Shaping a nanobody against a helical surface of ribosomal protein bS20

A helical surface that mixes hydrophobic side chains with lysine, arginine and histidine poses a double problem: a binder must cover the nonpolar patches while leaving the polar groups either solvated or paired. Small ribosomal subunit protein bS20 from Spirochaetota presented such a surface to a nanobody of 115 residues. All structures and effects on binding described here were computed rather than measured.

Target sequence: MEGDLASKNLSAEKRHRQSERRRIHNKSVKSALRTCVKKLVNAVHEKDKTAAETYMRELTKQFDTAARKGIIKLNTAARKKSRMQKLVNTLMA

Starting nanobody: QLQLVESGGGLVQAGGSMRLSCAASRNTEYMELGWHRQAPGKQRELVAKIVLEYPDYADSVKGRFTISRDNTKNTVYLQMNSLKVEDTAVYYCAAENMRTRETYWGQGTQVTVSS

Computed backbone of the complex, before any changes:
Amino acid sequence: MEGDLASKNLSAEKRHRQSERRRIHNKSVKSALRTCVKKLVNAVHEKDKTAAETYMRELTKQFDTAARKGIIKLNTAARKKSRMQKLVNTLMA
Amino acid sequence: QLQLVESGGGLVQAGGSMRLSCAASRNTEYMELGWHRQAPGKQRELVAKIVLEYPDYADSVKGRFTISRDNTKNTVYLQMNSLKVEDTAVYYCAAENMRTRETYWGQGTQVTVSS
């Protein structure tokens, strides 16, 4: 009985640690997504077409990866990519 | 063909707040909108600009000024807080077509900050 309770407590602690590491990782990925957006926005403000195109491709990759991993919802990624492409288009068109 | 009309300027004491408005005669959603200022004897300088929902600020006004827009009214705003005497200038609204780089200017509104 006591060994069974101790085993359940260890299992719960392991699940908690895995959940906490996943939460921290997801927060880090979301922070990187915000940085990616900021880089693109800055390139548009500076009227740097080459940087804007480069950062748009990088943004697309990172958002697609985050959506595939379930860190952000698919619709959230699609909407942000669309908004960012619209922003790039103000510079390119 | 695009007309910009500034309003909201006037006299304010240092530390005070003021909101400038700029109404456009046509849709400006895909244009870069901005506020510039020119103090007596100085060159016109950028204060803030905005493309879609993304602003950018001059270092001298970061944290004190906020640019925003209301596309339904074709209007851009500049909320100015913690005003300093050095903010005294004529403030000009600007709109730039990002593709052609053609820029339209308002006639300006005076902001005077007294100590």

Residues were numbered sequentially along each chain, without an antibody scheme. In the starting model, the binder's CDR2 placed V51, L52 and Y54 against a patch formed by target V41, H45, M84 and L87, while binder K49 hydrogen-bonded to the H45 backbone. Binder E53 formed a salt bridge with target R83, and binder E32 and E96 both paired with target K47. In CDR3, M98 lay against target V44 and K47, and R99 against target A93. This design served as the first lead, and each mutant was built on and compared with the current lead.

The first mutant, D to G at position 56, improved predicted binding and became the current lead. The aspartate had rested against target H45, which glycine hardly reached. However, the backbone of binder P55 gained a hydrogen bond to H45, and binder V51 and L52 gained contact with target T90. Removing the carboxylate may have let the loop settle more favorably.

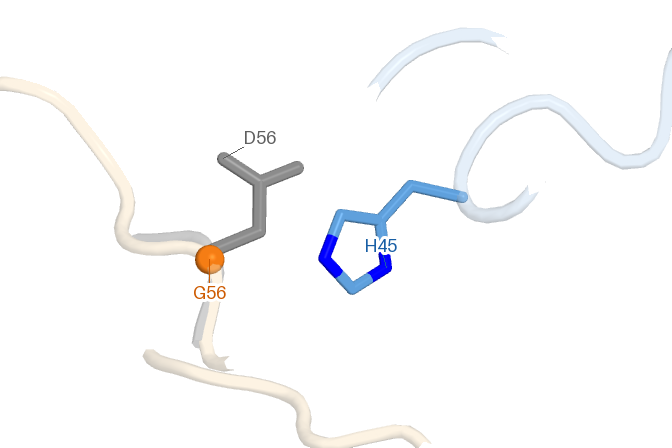
D to G at position 56 is shown beside target H45, with the old side chain in gray, the new in orange and target residues in blue. In every panel, a dashed line is a polar contact in that particular model; a bond that most other predictions lack is treated as absent in the text.

Combining K to S at position 49 with Y to L at position 54 reduced predicted binding. Both original residues had hydrogen-bonded with target H45, and the tyrosine had covered target V41, M84 and L87. The nanobody now adopted a different pose, with both new residues bonding to target R34. Either edit could have dislodged it.

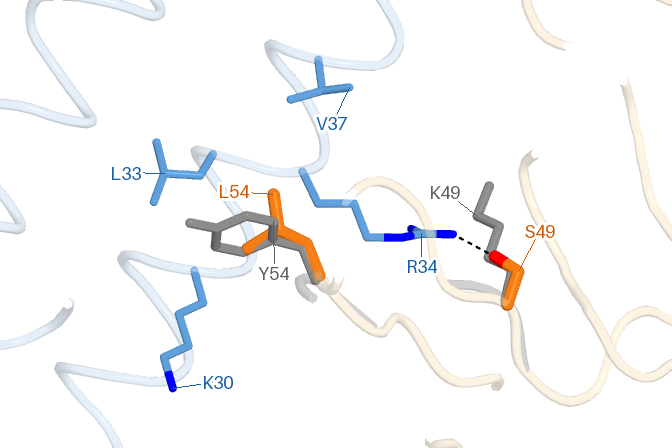
Y to L at position 54 and K to S at position 49 are shown with target K30, L33, R34 and V37, the old binder overlaid on the new pose.

Predicted binding fell sharply with Y to F at position 30 and Y to I at position 54. Binder Y30 had touched target K86 and Y54 had covered the hydrophobic patch, but the mutant could not be placed reliably. Loss of the ring at position 54, shared with the previous mutant, was a plausible but unisolated cause.

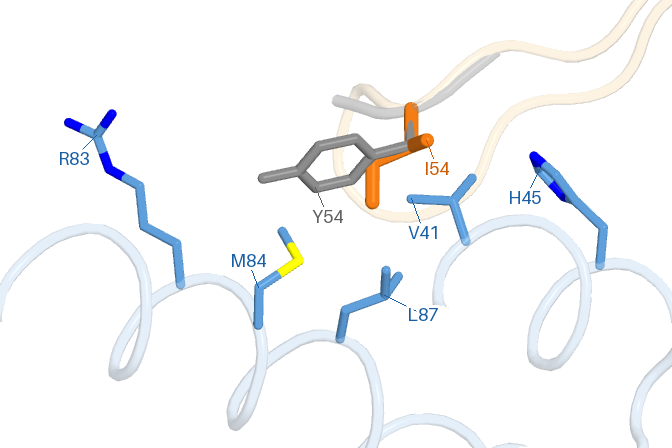
Y to I at position 54 is overlaid on the earlier pose beside target V41, H45, R83, M84 and L87.

With G to I at position 56 and E to D at position 96, predicted binding was essentially unchanged, and the current lead was kept. Isoleucine leaned on target H45, and the shorter acid preserved the salt bridge to target K47. Binder E32 gained a hydrogen bond to H45 as binder K49 lost its own, so gains and losses may have cancelled.

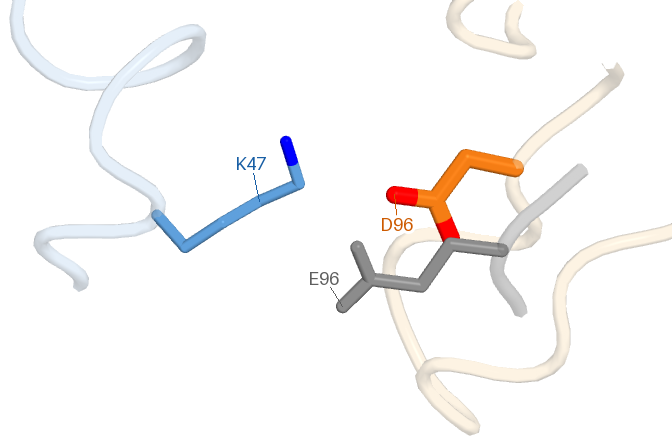
E to D at position 96 is shown beside target K47.

The mutant carrying E to Q at position 32 and M to L at position 98 had reduced predicted binding. At position 32, a salt bridge to target K47 became a hydrogen bond. Leucine kept the methionine's contacts with target K47 and T90 but exchanged L91 for V44, and binder K49 lost its bond to target H45. Weaker charge pairing may have contributed.

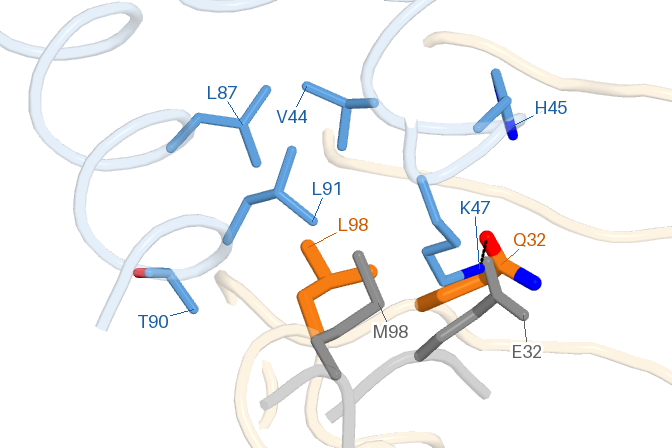
M to L at position 98 and E to Q at position 32 appear with target V44, H45, K47, L87, T90 and L91.

On its own, V to S at position 51 reduced predicted binding. Valine had nestled among target H45, L87 and T90, whereas serine only grazed the first two, and binder P55 lost its backbone bond to H45. A small hydroxyl-bearing side chain apparently could not replace the valine's nonpolar packing.

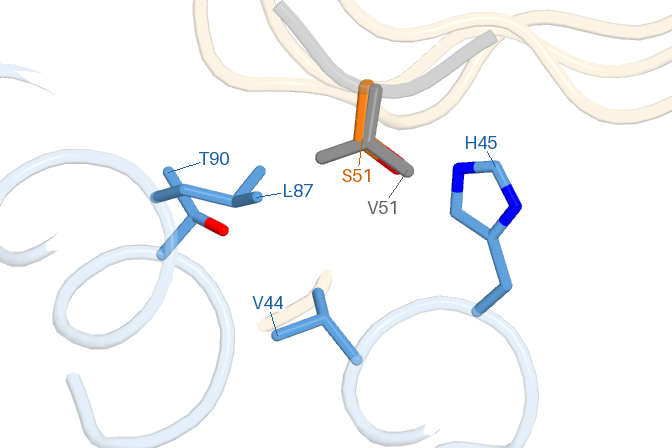
V to S at position 51 is shown with target V44, H45, L87 and T90.

A large reduction in predicted binding followed V to Q at position 51 together with L to K at position 52. Both original residues had contacted target L87 and T90, with L52 also reaching target K86. No dependable pose emerged. Polar groups on a hydrophobic patch, including a positive charge near K86, were probably unfavorable.

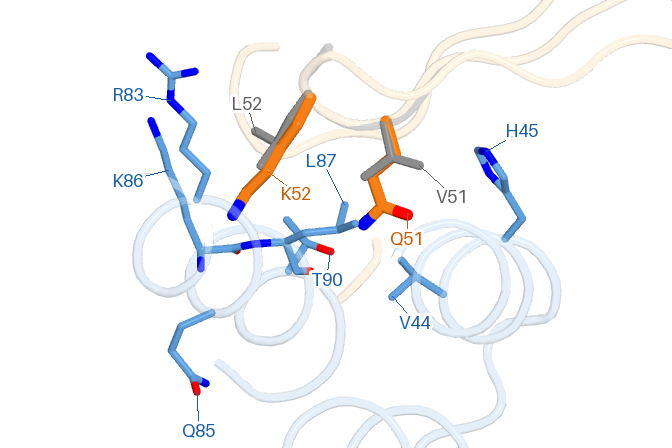
V to Q at position 51 and L to K at position 52 are overlaid on the earlier pose with target V44, H45, R83, Q85, K86, L87 and T90.

Pairing Y to F at position 54 with M to N at position 98 improved predicted binding, and both edits were carried forward. Phenylalanine retained the contacts with target V41, M84 and L87 and the backbone bond to H45, suggesting that the hydroxyl was dispensable. Asparagine kept only target L91, giving up K47 and T90. Binder Y30 and L52 also lost some packing, so the contacts did not explain the gain, and neither edit could be credited alone.

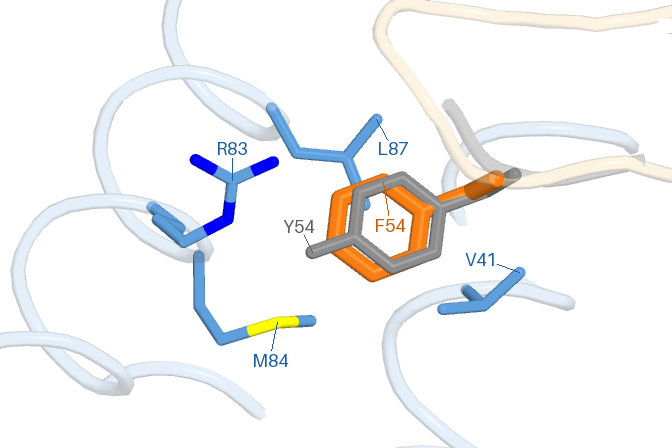
Y to F at position 54 is shown with target V41, R83, M84 and L87.

Predicted binding was greatly reduced by P to L at position 55 with R to Q at position 99. The proline backbone had bonded to target H45, and the arginine to the backbones of target N89 and M92. The model gave no trustworthy placement, leaving open whether a less constrained CDR2 or the loss of the arginine mattered more.

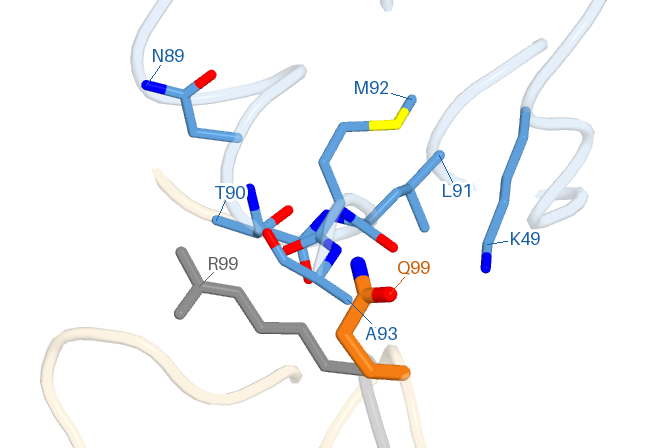
R to Q at position 99 is overlaid on the earlier pose beside the target's K49, N89, T90, L91, M92 and A93.

The edits G to Y at position 56 and R to K at position 99 together improved predicted binding, making this mutant the current lead. Tyrosine lay against target H45, which glycine had scarcely touched. Lysine gave up the arginine's hydrogen bonds but rested along target T90 and M92. Binder V51 and L52 regained contact with target H45 and T90, respectively, so broader packing may have outweighed the lost bonds.

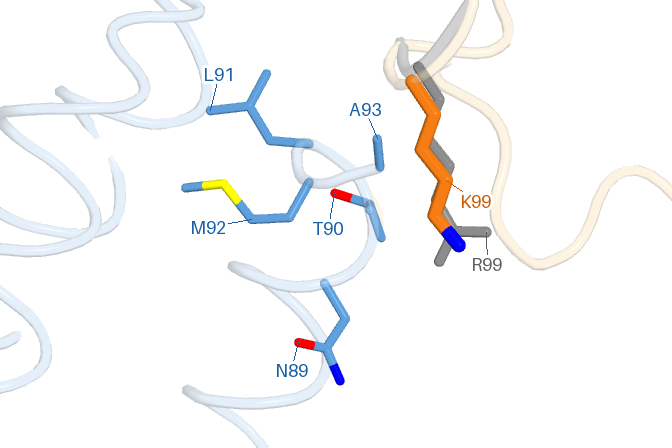
R to K at position 99 is shown with target N89, T90, L91, M92 and A93.

Changing K to Q at position 49 and V to L at position 51 strongly reduced predicted binding. Both positions left target H45 as the nanobody took another pose, with glutamine bonding to target R34 and leucine meeting target V37, K38 and V41. The lysine's hydrogen bond, the valine's compact shape or both may have held the original arrangement.

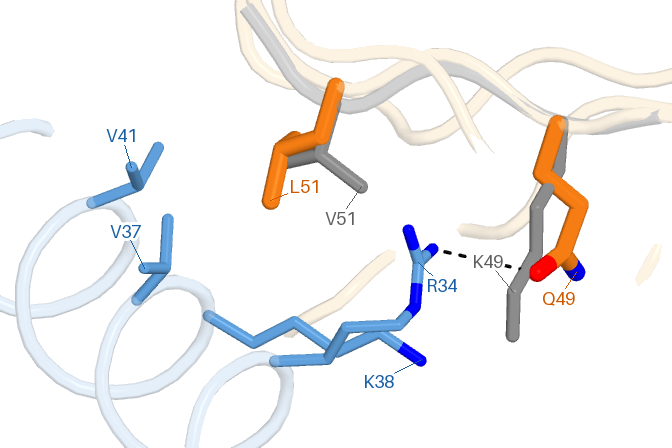
V to L at position 51 and K to Q at position 49 appear with target R34, V37, K38 and V41, the old binder overlaid on the new pose.

The single edit N to E at position 98 greatly reduced predicted binding. Glutamate left target L91 for K47 and T90 and formed a salt bridge with K47, while neighboring binder K99 lost target T90 and M92. Because K47 already had two acidic partners, a third probably added little and may have drawn CDR3 away from the target's C-terminal end.

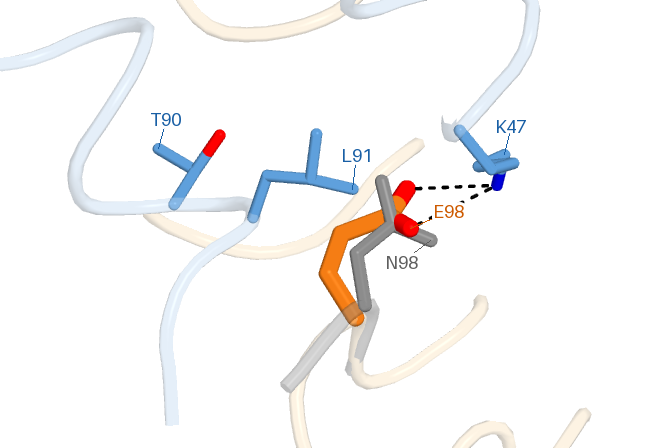
N to E at position 98 is shown with target K47, T90 and L91.

For V to I at position 51 with N to M at position 98, predicted binding was much reduced. Isoleucine kept the valine's contacts, but methionine moved from target L91 to K47 and T90. Binder K99 again lost its packing, and binder K49 came near the like charge of target K47. The resemblance to the glutamate mutant pointed toward position 98, without excluding an effect of the larger isoleucine.

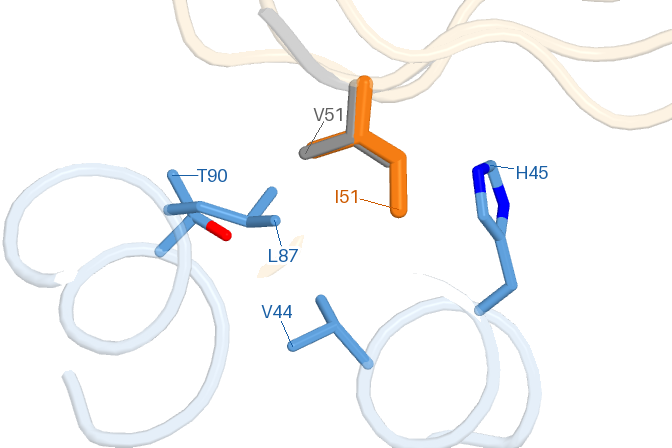
V to I at position 51 is shown with target V44, H45, L87 and T90.

Introducing K to W at position 49 and R to Q at position 101 reduced predicted binding by a wide margin. The arginine had sat near target K47, a possible repulsion, but any relief was obscured by a different pose. Tryptophan met target R83 instead of H45, and glutamine touched target F63 and I72 and bonded to K80. Like the earlier replacements of binder K49, this one accompanied a relocation of the nanobody.

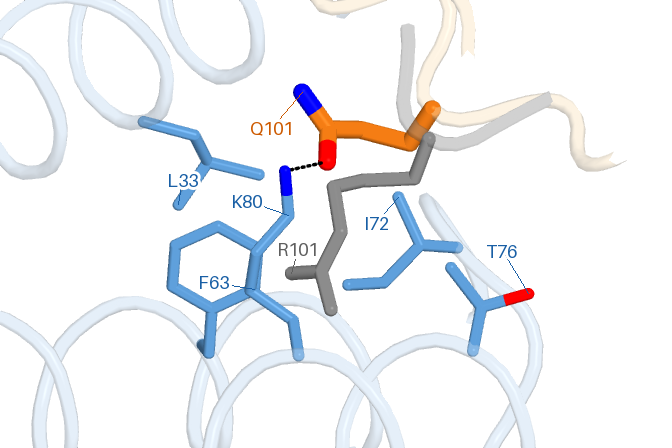
R to Q at position 101 appears with target L33, F63, I72, T76 and K80, the old binder overlaid on the new pose.

Predicted binding was reduced when F to L at position 54 accompanied K to A at position 99. The pose shifted, and leucine touched target K38 and V41 without reaching M84 or L87. Alanine exchanged the lysine's packing for a backbone bond to target T90 and contact with A93, while binder K49 and V51 lost target H45. This was again consistent with a preference for a ring at position 54.

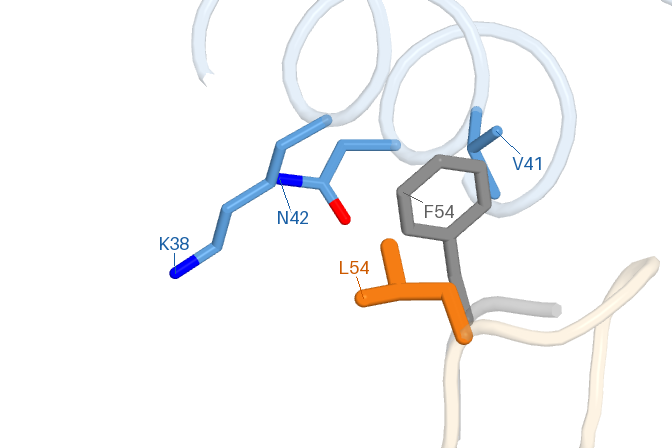
F to L at position 54 appears with target K38, V41 and N42, the old binder overlaid on the new pose.

The mutant with M to L at position 31 and K to P at position 99 showed a large reduction in predicted binding. Position 31 made no consistent target contact before or after. Proline kept target T90 but traded M92 for A93, and in the shifted pose binder K49 lost its bond to target H45, while binder V51 lost H45 and T90. Proline may have distorted CDR3, although an indirect effect of position 31 remained possible.

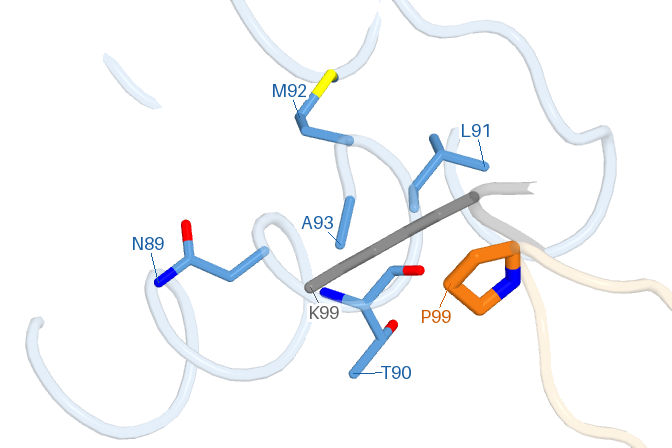
K to P at position 99 is shown with target N89, T90, L91, M92 and A93.

The best design overall differed from the start by Y to F at position 54, D to Y at position 56 (by way of glycine), M to N at position 98 and R to K at position 99. Its predicted binding was greatly improved over the start, and its interface was modelled with confidence.

Final nanobody: QLQLVESGGGLVQAGGSMRLSCAASRNTEYMELGWHRQAPGKQRELVAKIVLEFPYYADSVKGRFTISRDNTKNTVYLQMNSLKVEDTAVYYCAAENNKTRETYWGQGTQVTVSS

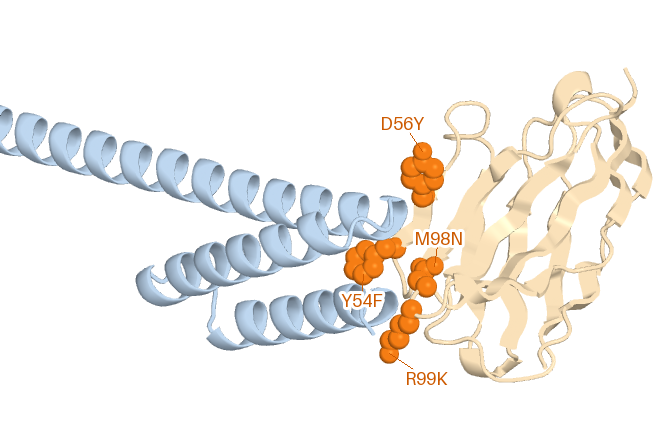
The final complex is shown with the target in pale blue, the binder in pale orange and side chains that differ from the start as orange spheres.

Taken together, the predictions favored a hydrophobic CDR2 core over target V41, M84, L87 and T90, with an aromatic ring at binder position 54, a compact valine at 51 and leucine at 52. Beside target H45, they favored keeping binder K49 and its hydrogen bond, while position 56 accepted glycine, isoleucine or tyrosine. Acids at binder positions 32 and 96 paired with target K47, and the unedited E53 with target R83. In CDR3, the preferred combination was a small neutral N98 against target L91 and a long K99 along target T90 and M92.

The predictions disfavored serine at binder position 51 and glutamate at 98, even though the latter added a salt bridge. With less certainty, since the edits came in pairs, they also argued against replacing K49, neutralizing E32, enlarging V51, placing a positive charge at 52, using an aliphatic residue at 54 or putting proline at 99.